The site on this actinomycete regulatory protein ArsR is mostly helical and offers a binder little charge to pair with. Leucines, alanines and aromatic rings make up much of it, with a few polar groups among them, so the chemical problem is how to cover a largely greasy surface with side chains that fit. All structures and binding effects described here come from computation, and none has been measured.

The target sequence is: MSLRKPTSTPETAQPEHPRHQLAEDLAHPVRFSLTAALAATDETEFAVLRDHLQVSDSVLSRQASALETSGIVRIRKGYIGKRPRTWLSLTKAGRDIWAQHLAALQAIASGS

The starting binder, a nanobody of 123 residues, is: QVQLQESGGGLVQAGGSLRLSCAASGQTSSTVAMGWFRQAPGKEREFVALIVSLFGVTYYADSVQGRFTISRDNAETTVYLQMNSLKPEDTAVYYCAAIDFDSSSPSSFEIYWGQGTQVTVSS

Folding the sequences together gives this model.
Amino acid sequence: MSLRKPTSTPETAQPEHPRHQLAEDLAHPVRFSLTAALAATDETEFAVLRDHLQVSDSVLSRQASALETSGIVRIRKGYIGKRPRTWLSLTKAGRDIWAQHLAALQAIASGS
Amino acid sequence: QVQLQESGGGLVQAGGSLRLSCAASGQTSSTVAMGWFRQAPGKEREFVALIVSLFGVTYYADSVQGRFTISRDNAETTVYLQMNSLKPEDTAVYYCAAIDFDSSSPSSFEIYWGQGTQVTVSS
Repeated sequence: MSLRKPTSTPETAQPEHPRHQLAEDLAHPVRFSLTAALAATDETEFAVLRDHLQVSDSVLSRQASALETSGIVRIRKGYIGKRPRTWLSLTKAGRDIWAQHLAALQAIASGS
Repeated sequence: QVQLQESGGGLVQAGGSLRLSCAASGQTSSTVAMGWFRQAPGKEREFVALIVSLFGVTYYADSVQGRFTISRDNAETTVYLQMNSLKPEDTAVYYCAAIDFDSSSPSSFEIYWGQGTQVTVSS
């Protein structure tokens, strides 16, 4: 199941169900909230996201890495002085996937 | 689970304003968004506005952009819809909705609904 091609499978006899247009990778509370937060900004520091999401370092790291593997999130690593820092952002594809996911949720809620 | 109760509907003249409230209970960390939908007689229910529970990112239908504002009380579980510059075509039953992931099956979700509140805009 891929959000890149939400209409790739034809429906012949039954109405196309909007839930087939949902991103499986975003069907997780932490990933949903993380993606929504990143969609509102250009880039956000890991620690800011962790604190607002109220999750551990390990939970956020695992969910961000999963989204990076799916091509939705970009992880940028660097330093401020000697302290390592990590920033997260949405890829272009990630912004498109998020928009499609929201549209699918709205369609499901509307009874389509 | 999540229980929703709307209030604030009523009759208002075109160009007027109303503020809808939605009191929610039973929310958990899996409740990722809340919003408003509306349904006029003989029409499909349509999206109005959505607010993501964390960070407060908002989305609006094109037909209400710039006129309606969704917000929440940071200390409470109440979501508001401020409706300004109301038009007769805004007449509908307005429903509060909550989008919640099933904690036992994270790949699925539920949409919880309130009972609706009538908004009537007279010309």

Numbering runs sequentially along each chain and follows no antibody scheme. In the starting model, the binder's CDR2 lies along the target helix carrying Phe32, Ala36 and Ala37, while CDR3 and several framework residues cover the stretch from the target's Leu105 to Ser110. Each candidate makes one swap in the working design, meaning the best so far, and is judged against it.

We begin in CDR2 with p.Val52Trp, whose affinity is estimated to be far lower than that of the working design. The binder's valine rests against the target's Phe32 and Ala36, whereas with tryptophan the model cannot settle on a reliable complex. My inference is that an indole is too bulky for a space this close to the helix.

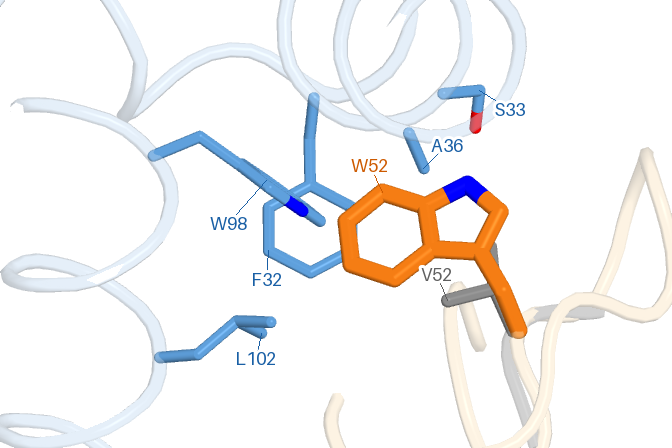
The p.Val52Trp variant is laid onto the earlier design's pose near the target's Phe32, Ala36 and Trp98, with the old side chain gray, the new one orange and target residues blue. These views use one predicted model apiece and draw its polar contacts as dashes; the description keeps to bonds found in a majority of the models.

Checked in silico, p.Phe55His, also in CDR2, looks like a downgrade. Phenylalanine touches the target's Ala37, Leu49, His52 and Leu53, and histidine keeps only His52. The polar imidazole is probably a poor partner for the aliphatic part of this patch.

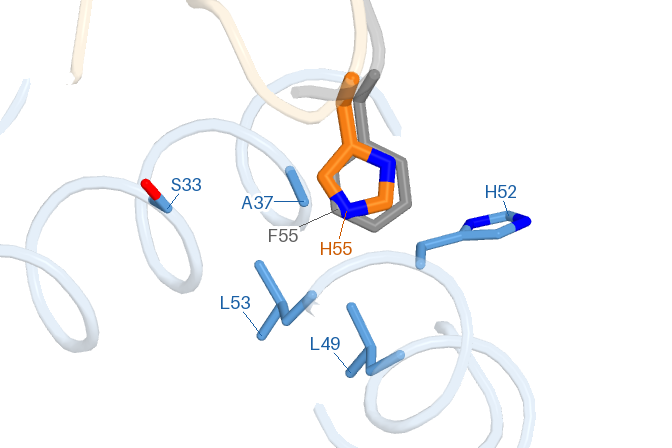
The p.Phe55His swap is shown with the target's Ala37, Leu49, His52 and Leu53.

At the same position, p.Phe55Leu is predicted to leave affinity about where it is. Leucine gives up the target's Leu49, keeps Ala37, His52 and Leu53, and adds Ser33. It seems the patch can do without an aromatic ring provided the side chain stays hydrophobic. With no gain, Phe55 remains for now.

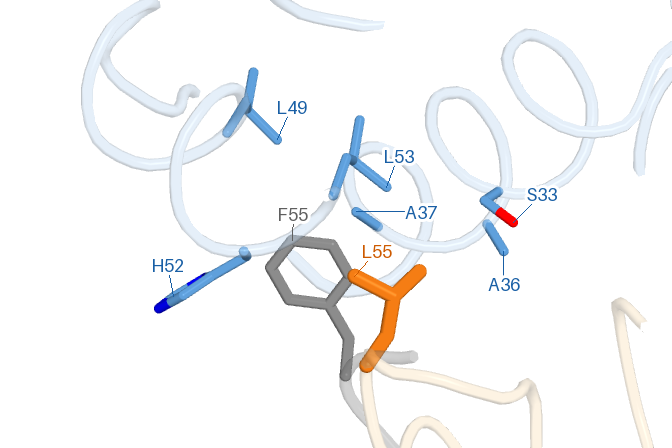
The p.Phe55Leu swap is shown with the target's Ser33, Ala37, Leu49, His52 and Leu53.

In CDR3, p.Phe101Met probably makes a stronger binder than the working design. Both side chains lie against the target's Ala27, His28, Pro29 and Phe32, so the contacts alone do not explain the gain. A flexible thioether may follow this turn into the helix more comfortably than a rigid ring does. Met101 joins the working design and is carried forward.

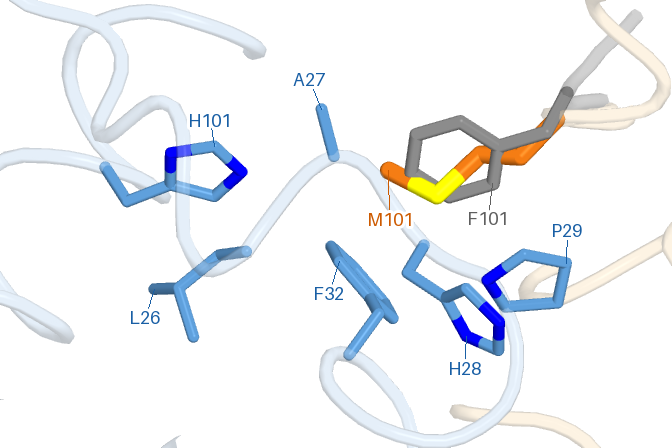
The p.Phe101Met swap is shown with the target's Ala27, His28, Pro29 and Phe32.

Back in CDR2, p.Tyr59Leu sharply decreases the binder's computed affinity. Tyrosine hydrogen-bonds to the target's Trp98 and leans on both that residue and Leu102. With leucine there is no trustworthy docking to inspect. The swap removes the ring and the hydroxyl together, so either loss could matter.

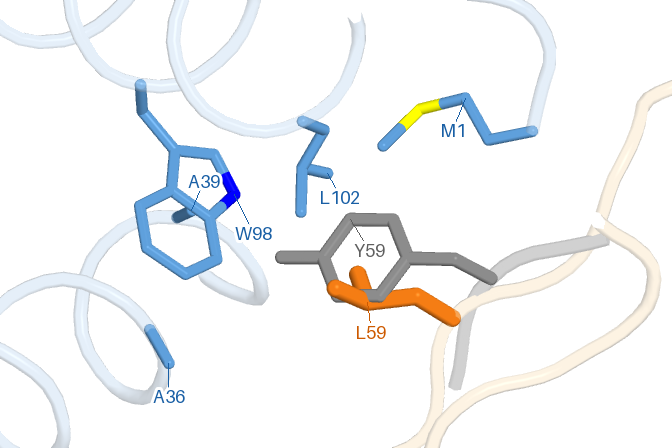
The p.Tyr59Leu swap is shown with the target's Ala36, Ala39, Trp98 and Leu102.

The p.Tyr59Met candidate is likely to bind far less tightly than the working design. Again the placement of the binder becomes uncertain. Methionine has more reach than leucine, but it offers the target's Trp98 neither a flat ring nor a good hydrogen-bonding group, and length apparently does not compensate.

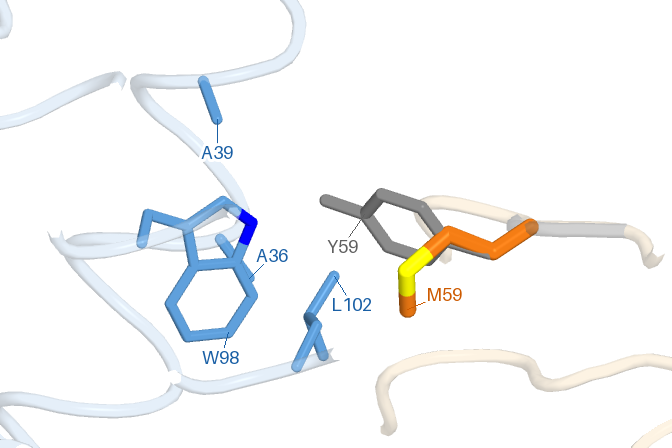
The p.Tyr59Met variant is laid onto the earlier design's pose near the target's Trp98 and Leu102.

For p.Tyr59Pro, the estimated affinity is far below that of the working design. Proline only grazes the target's Leu102 and Gln106, and the link to Trp98 is gone. Besides being short, it lacks a backbone NH and may disturb the binder's strand here.

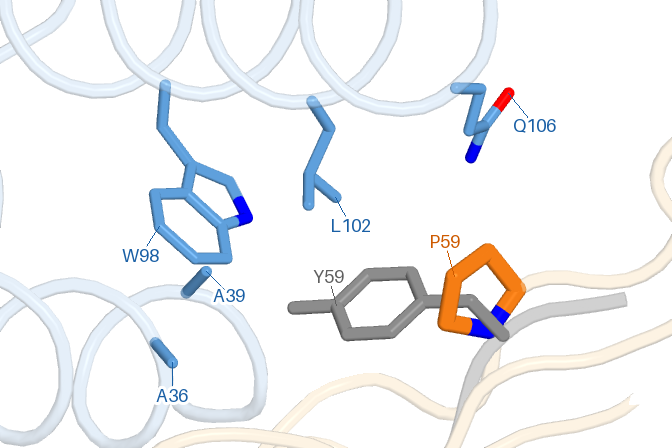
The p.Tyr59Pro swap is shown with the target's Trp98, Leu102 and Gln106.

Modelled in turn, p.Tyr59Trp looks like a large step down. The indole still lies against the target's Trp98 and Leu102 and even reaches Ala39, but the hydrogen bond is missing. Aromatic contact alone is thus insufficient, which points to tyrosine's hydroxyl, though the larger ring may also fit awkwardly.

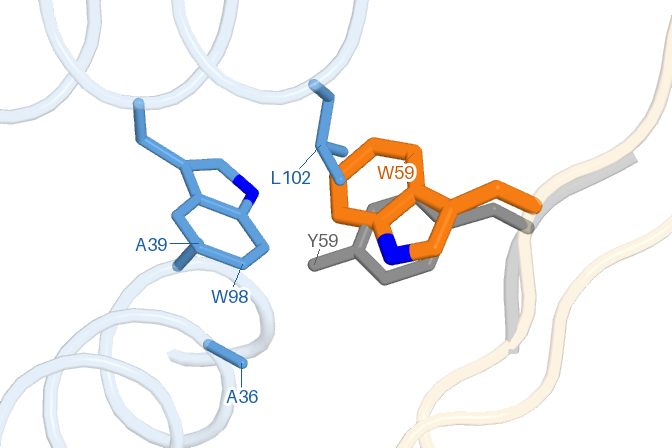
The p.Tyr59Trp swap is shown with the target's Ala36, Ala39, Trp98 and Leu102.

Elsewhere in CDR2, p.Leu54Thr leaves predicted affinity essentially as it is. Threonine meets the target's Leu53 just as leucine does, so a smaller, partly polar group appears adequate. The binder's Met101 also loses touch with the target's His28, at no evident cost. The working design keeps Leu54.

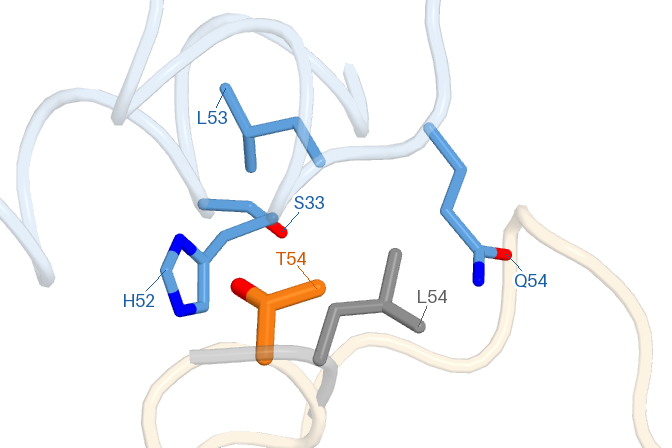
The p.Leu54Thr swap is shown with the target's His52, Leu53 and Gln54.

With p.Phe109Leu in CDR3, the candidate is probably a weaker binder than the working design. Phenylalanine spans the target's Leu22, Leu105 and Ile108, while leucine retains only Leu105, and the binder's Met101 again slips off the target's His28. I read this as a hydrophobic cluster too broad for leucine to cover.

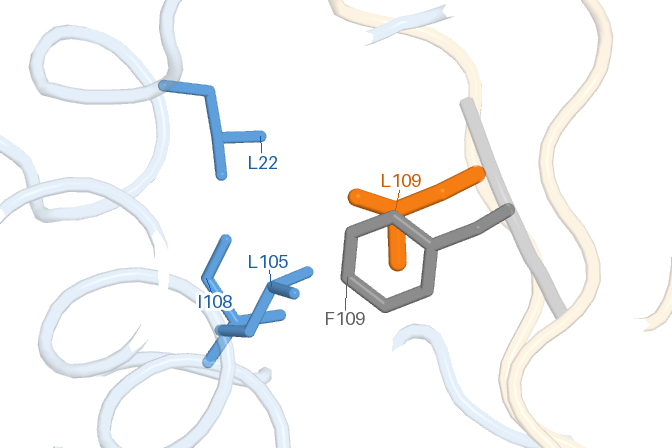
The p.Phe109Leu swap is shown with the target's Leu22, Leu105 and Ile108.

The p.Tyr59Ile swap greatly decreases the modelled affinity. Isoleucine keeps the target's Leu102 but abandons Trp98, and the effects spread. The binder's Arg45 loses its hydrogen bond to the backbone of the target's Ala109, and its Met101 loses His28, although its Ile99 gains the target's Leu105. These distant changes suggest that Tyr59 helps set how the whole nanobody sits.

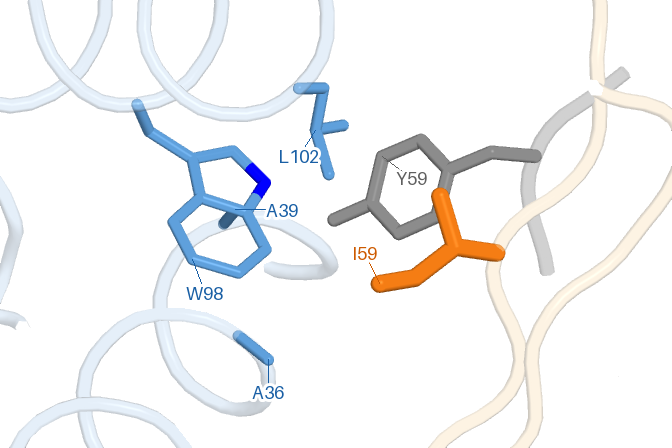
The p.Tyr59Ile swap is shown with the target's Ala36, Ala39, Trp98 and Leu102.

In CDR1, p.Val32Met is expected to bind much less tightly than the working design. The binder's valine nestles against the target's Pro29 and Phe32, and methionine leaves the model without a convincing arrangement of the chains. As at binder position 52, a longer side chain may simply have nowhere to go.

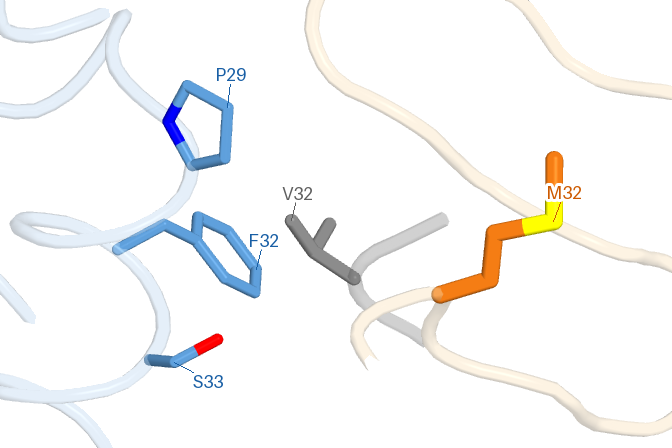
The p.Val32Met variant is laid onto the earlier design's pose near the target's Pro29, Phe32 and Ser33.

The affinity of p.Ser107Glu, in CDR3, is estimated to be close to that of the working design. Serine only brushes the target's Arg19, Leu22 and Ala27, and glutamate finds no consistent partner. A nearby arginine might invite a salt bridge, but none holds, presumably because the carboxylate stays in solvent. The swap is not kept.

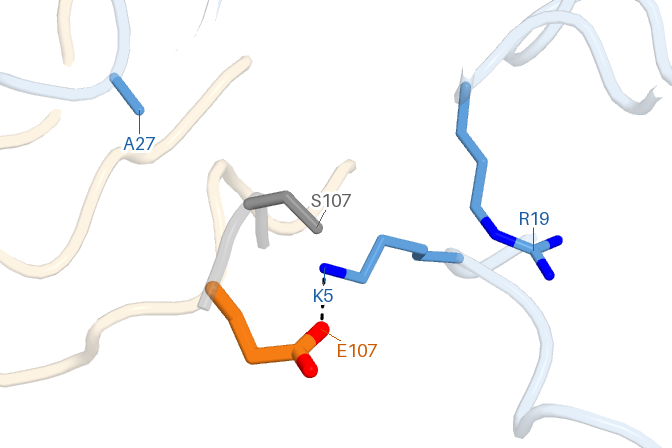
The p.Ser107Glu swap is shown with the target's Lys5, Arg19 and Ala27.

By calculation, p.Leu54Ser looks like a wash. Leucine's contact with the target's Leu53 gives way to a faint touch on His52 and Leu53. Together with the threonine result, this suggests that binder position 54 contributes little, and the working design stays unchanged.

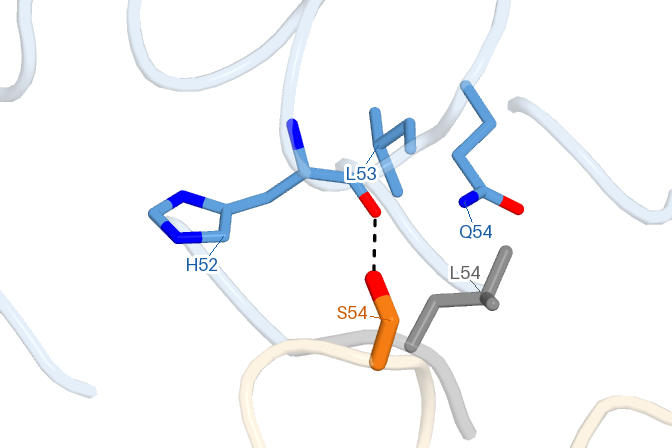
The p.Leu54Ser swap is shown with the target's His52, Leu53 and Gln54.

In CDR3, p.Phe109Met is predicted to weaken affinity. Methionine reaches the same target residues as phenylalanine, Leu22, Leu105 and Ile108. Meanwhile the binder's Met101 loses the target's His28 and Pro29, and its Phe55 picks up the target's Ser33. Since leucine also falls short here, the broad, rigid ring probably fills the cluster better and may steady the rest of the loop.

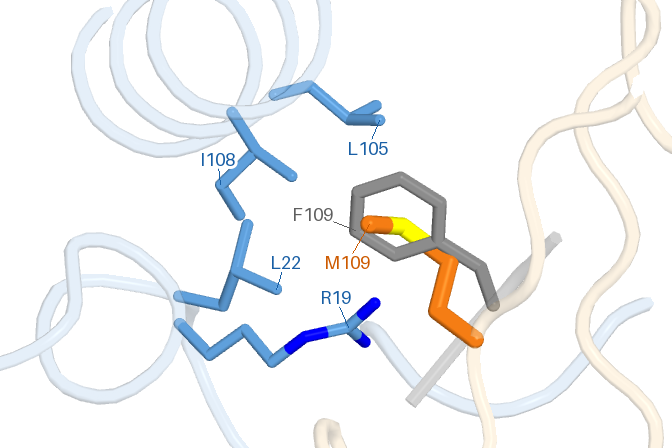
The p.Phe109Met swap is shown with the target's Arg19, Leu22, Leu105 and Ile108.

Against the working design, p.Ser30Pro in CDR1 is probably the weaker binder. Serine skims the target's Pro29, whereas proline makes no lasting contact, and the binder's Met101 loses the target's His28. That loss also accompanies the neutral p.Leu54Thr, so the contacts explain little. Proline may restrict the loop's backbone unfavorably.

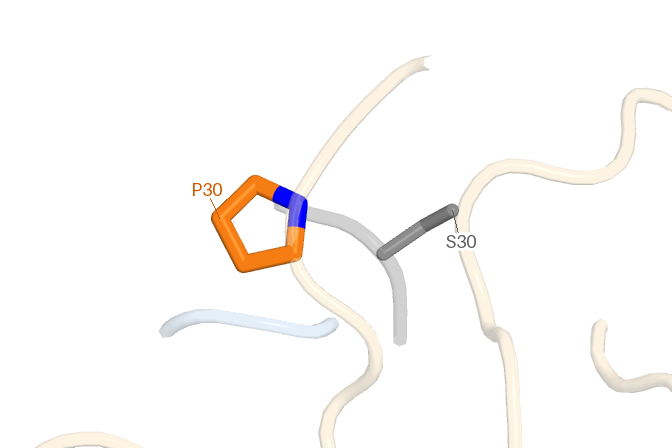
The p.Ser30Pro swap is shown with the old binder laid onto the new pose and no target residue close enough to draw.

In CDR2, p.Phe55Val increases the binder's predicted affinity. In the current working design, phenylalanine touches the target's Ala37, Leu49 and His52, while valine sits against Ala37 and Leu53. Less coverage does not obviously explain a gain. With histidine worse and leucine neutral, both tried before Met101 arrived, I infer that the patch prefers a nonpolar group and that a compact one fits most easily. Val55 is kept.

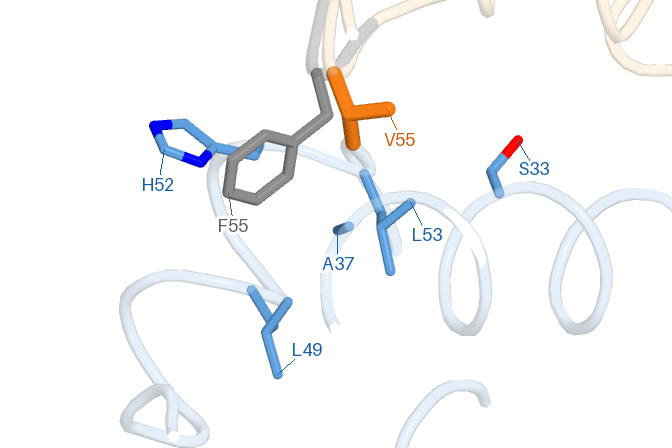
The p.Phe55Val swap is shown with the target's Ser33, Ala37, Leu49, His52 and Leu53.

The best design overall therefore carries p.Phe101Met and p.Phe55Val. It is predicted to bind far better than the starting nanobody, and its interface is modelled with confidence.

Its sequence is: QVQLQESGGGLVQAGGSLRLSCAASGQTSSTVAMGWFRQAPGKEREFVALIVSLVGVTYYADSVQGRFTISRDNAETTVYLQMNSLKPEDTAVYYCAAIDMDSSSPSSFEIYWGQGTQVTVSS

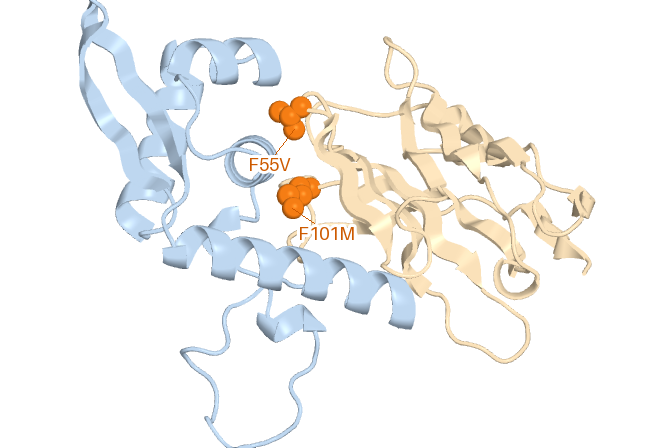
The whole final complex is shown with the target pale blue, the binder pale orange and the side chains that differ from the start as orange spheres.

For this target, the predictions favor close-fitting hydrophobic side chains around a specific polar anchor. That anchor is the binder's Tyr59, hydrogen-bonded to the target's Trp98 and resting on Leu102, and no replacement tried comes near it. They favor small valines at binder positions 32 and 52, flanking the target's Phe32, and another at 55, against the target's Ala37 and Leu53. In CDR3 they favor a flexible methionine at 101, along the target's Ala27 to Phe32, but a phenylalanine ring at 109, across its Leu22, Leu105 and Ile108.

Other contacts persist in the model but are never varied, so their preferences are unknown. The binder's Phe37, Ile111 and Trp113 surround the target's Ala109, its Arg45 hydrogen-bonds to the target's Ala109 and Ser110, and its Phe47 and Val57 meet the target's Gln106 and Ala40, respectively. Binder positions 54 and 107 tolerate the polar swaps tried, without predicted benefit. The predictions argue against replacing Tyr59, adding bulk at 32 or 52, giving up the ring at 109, and placing histidine at 55 or proline at 30.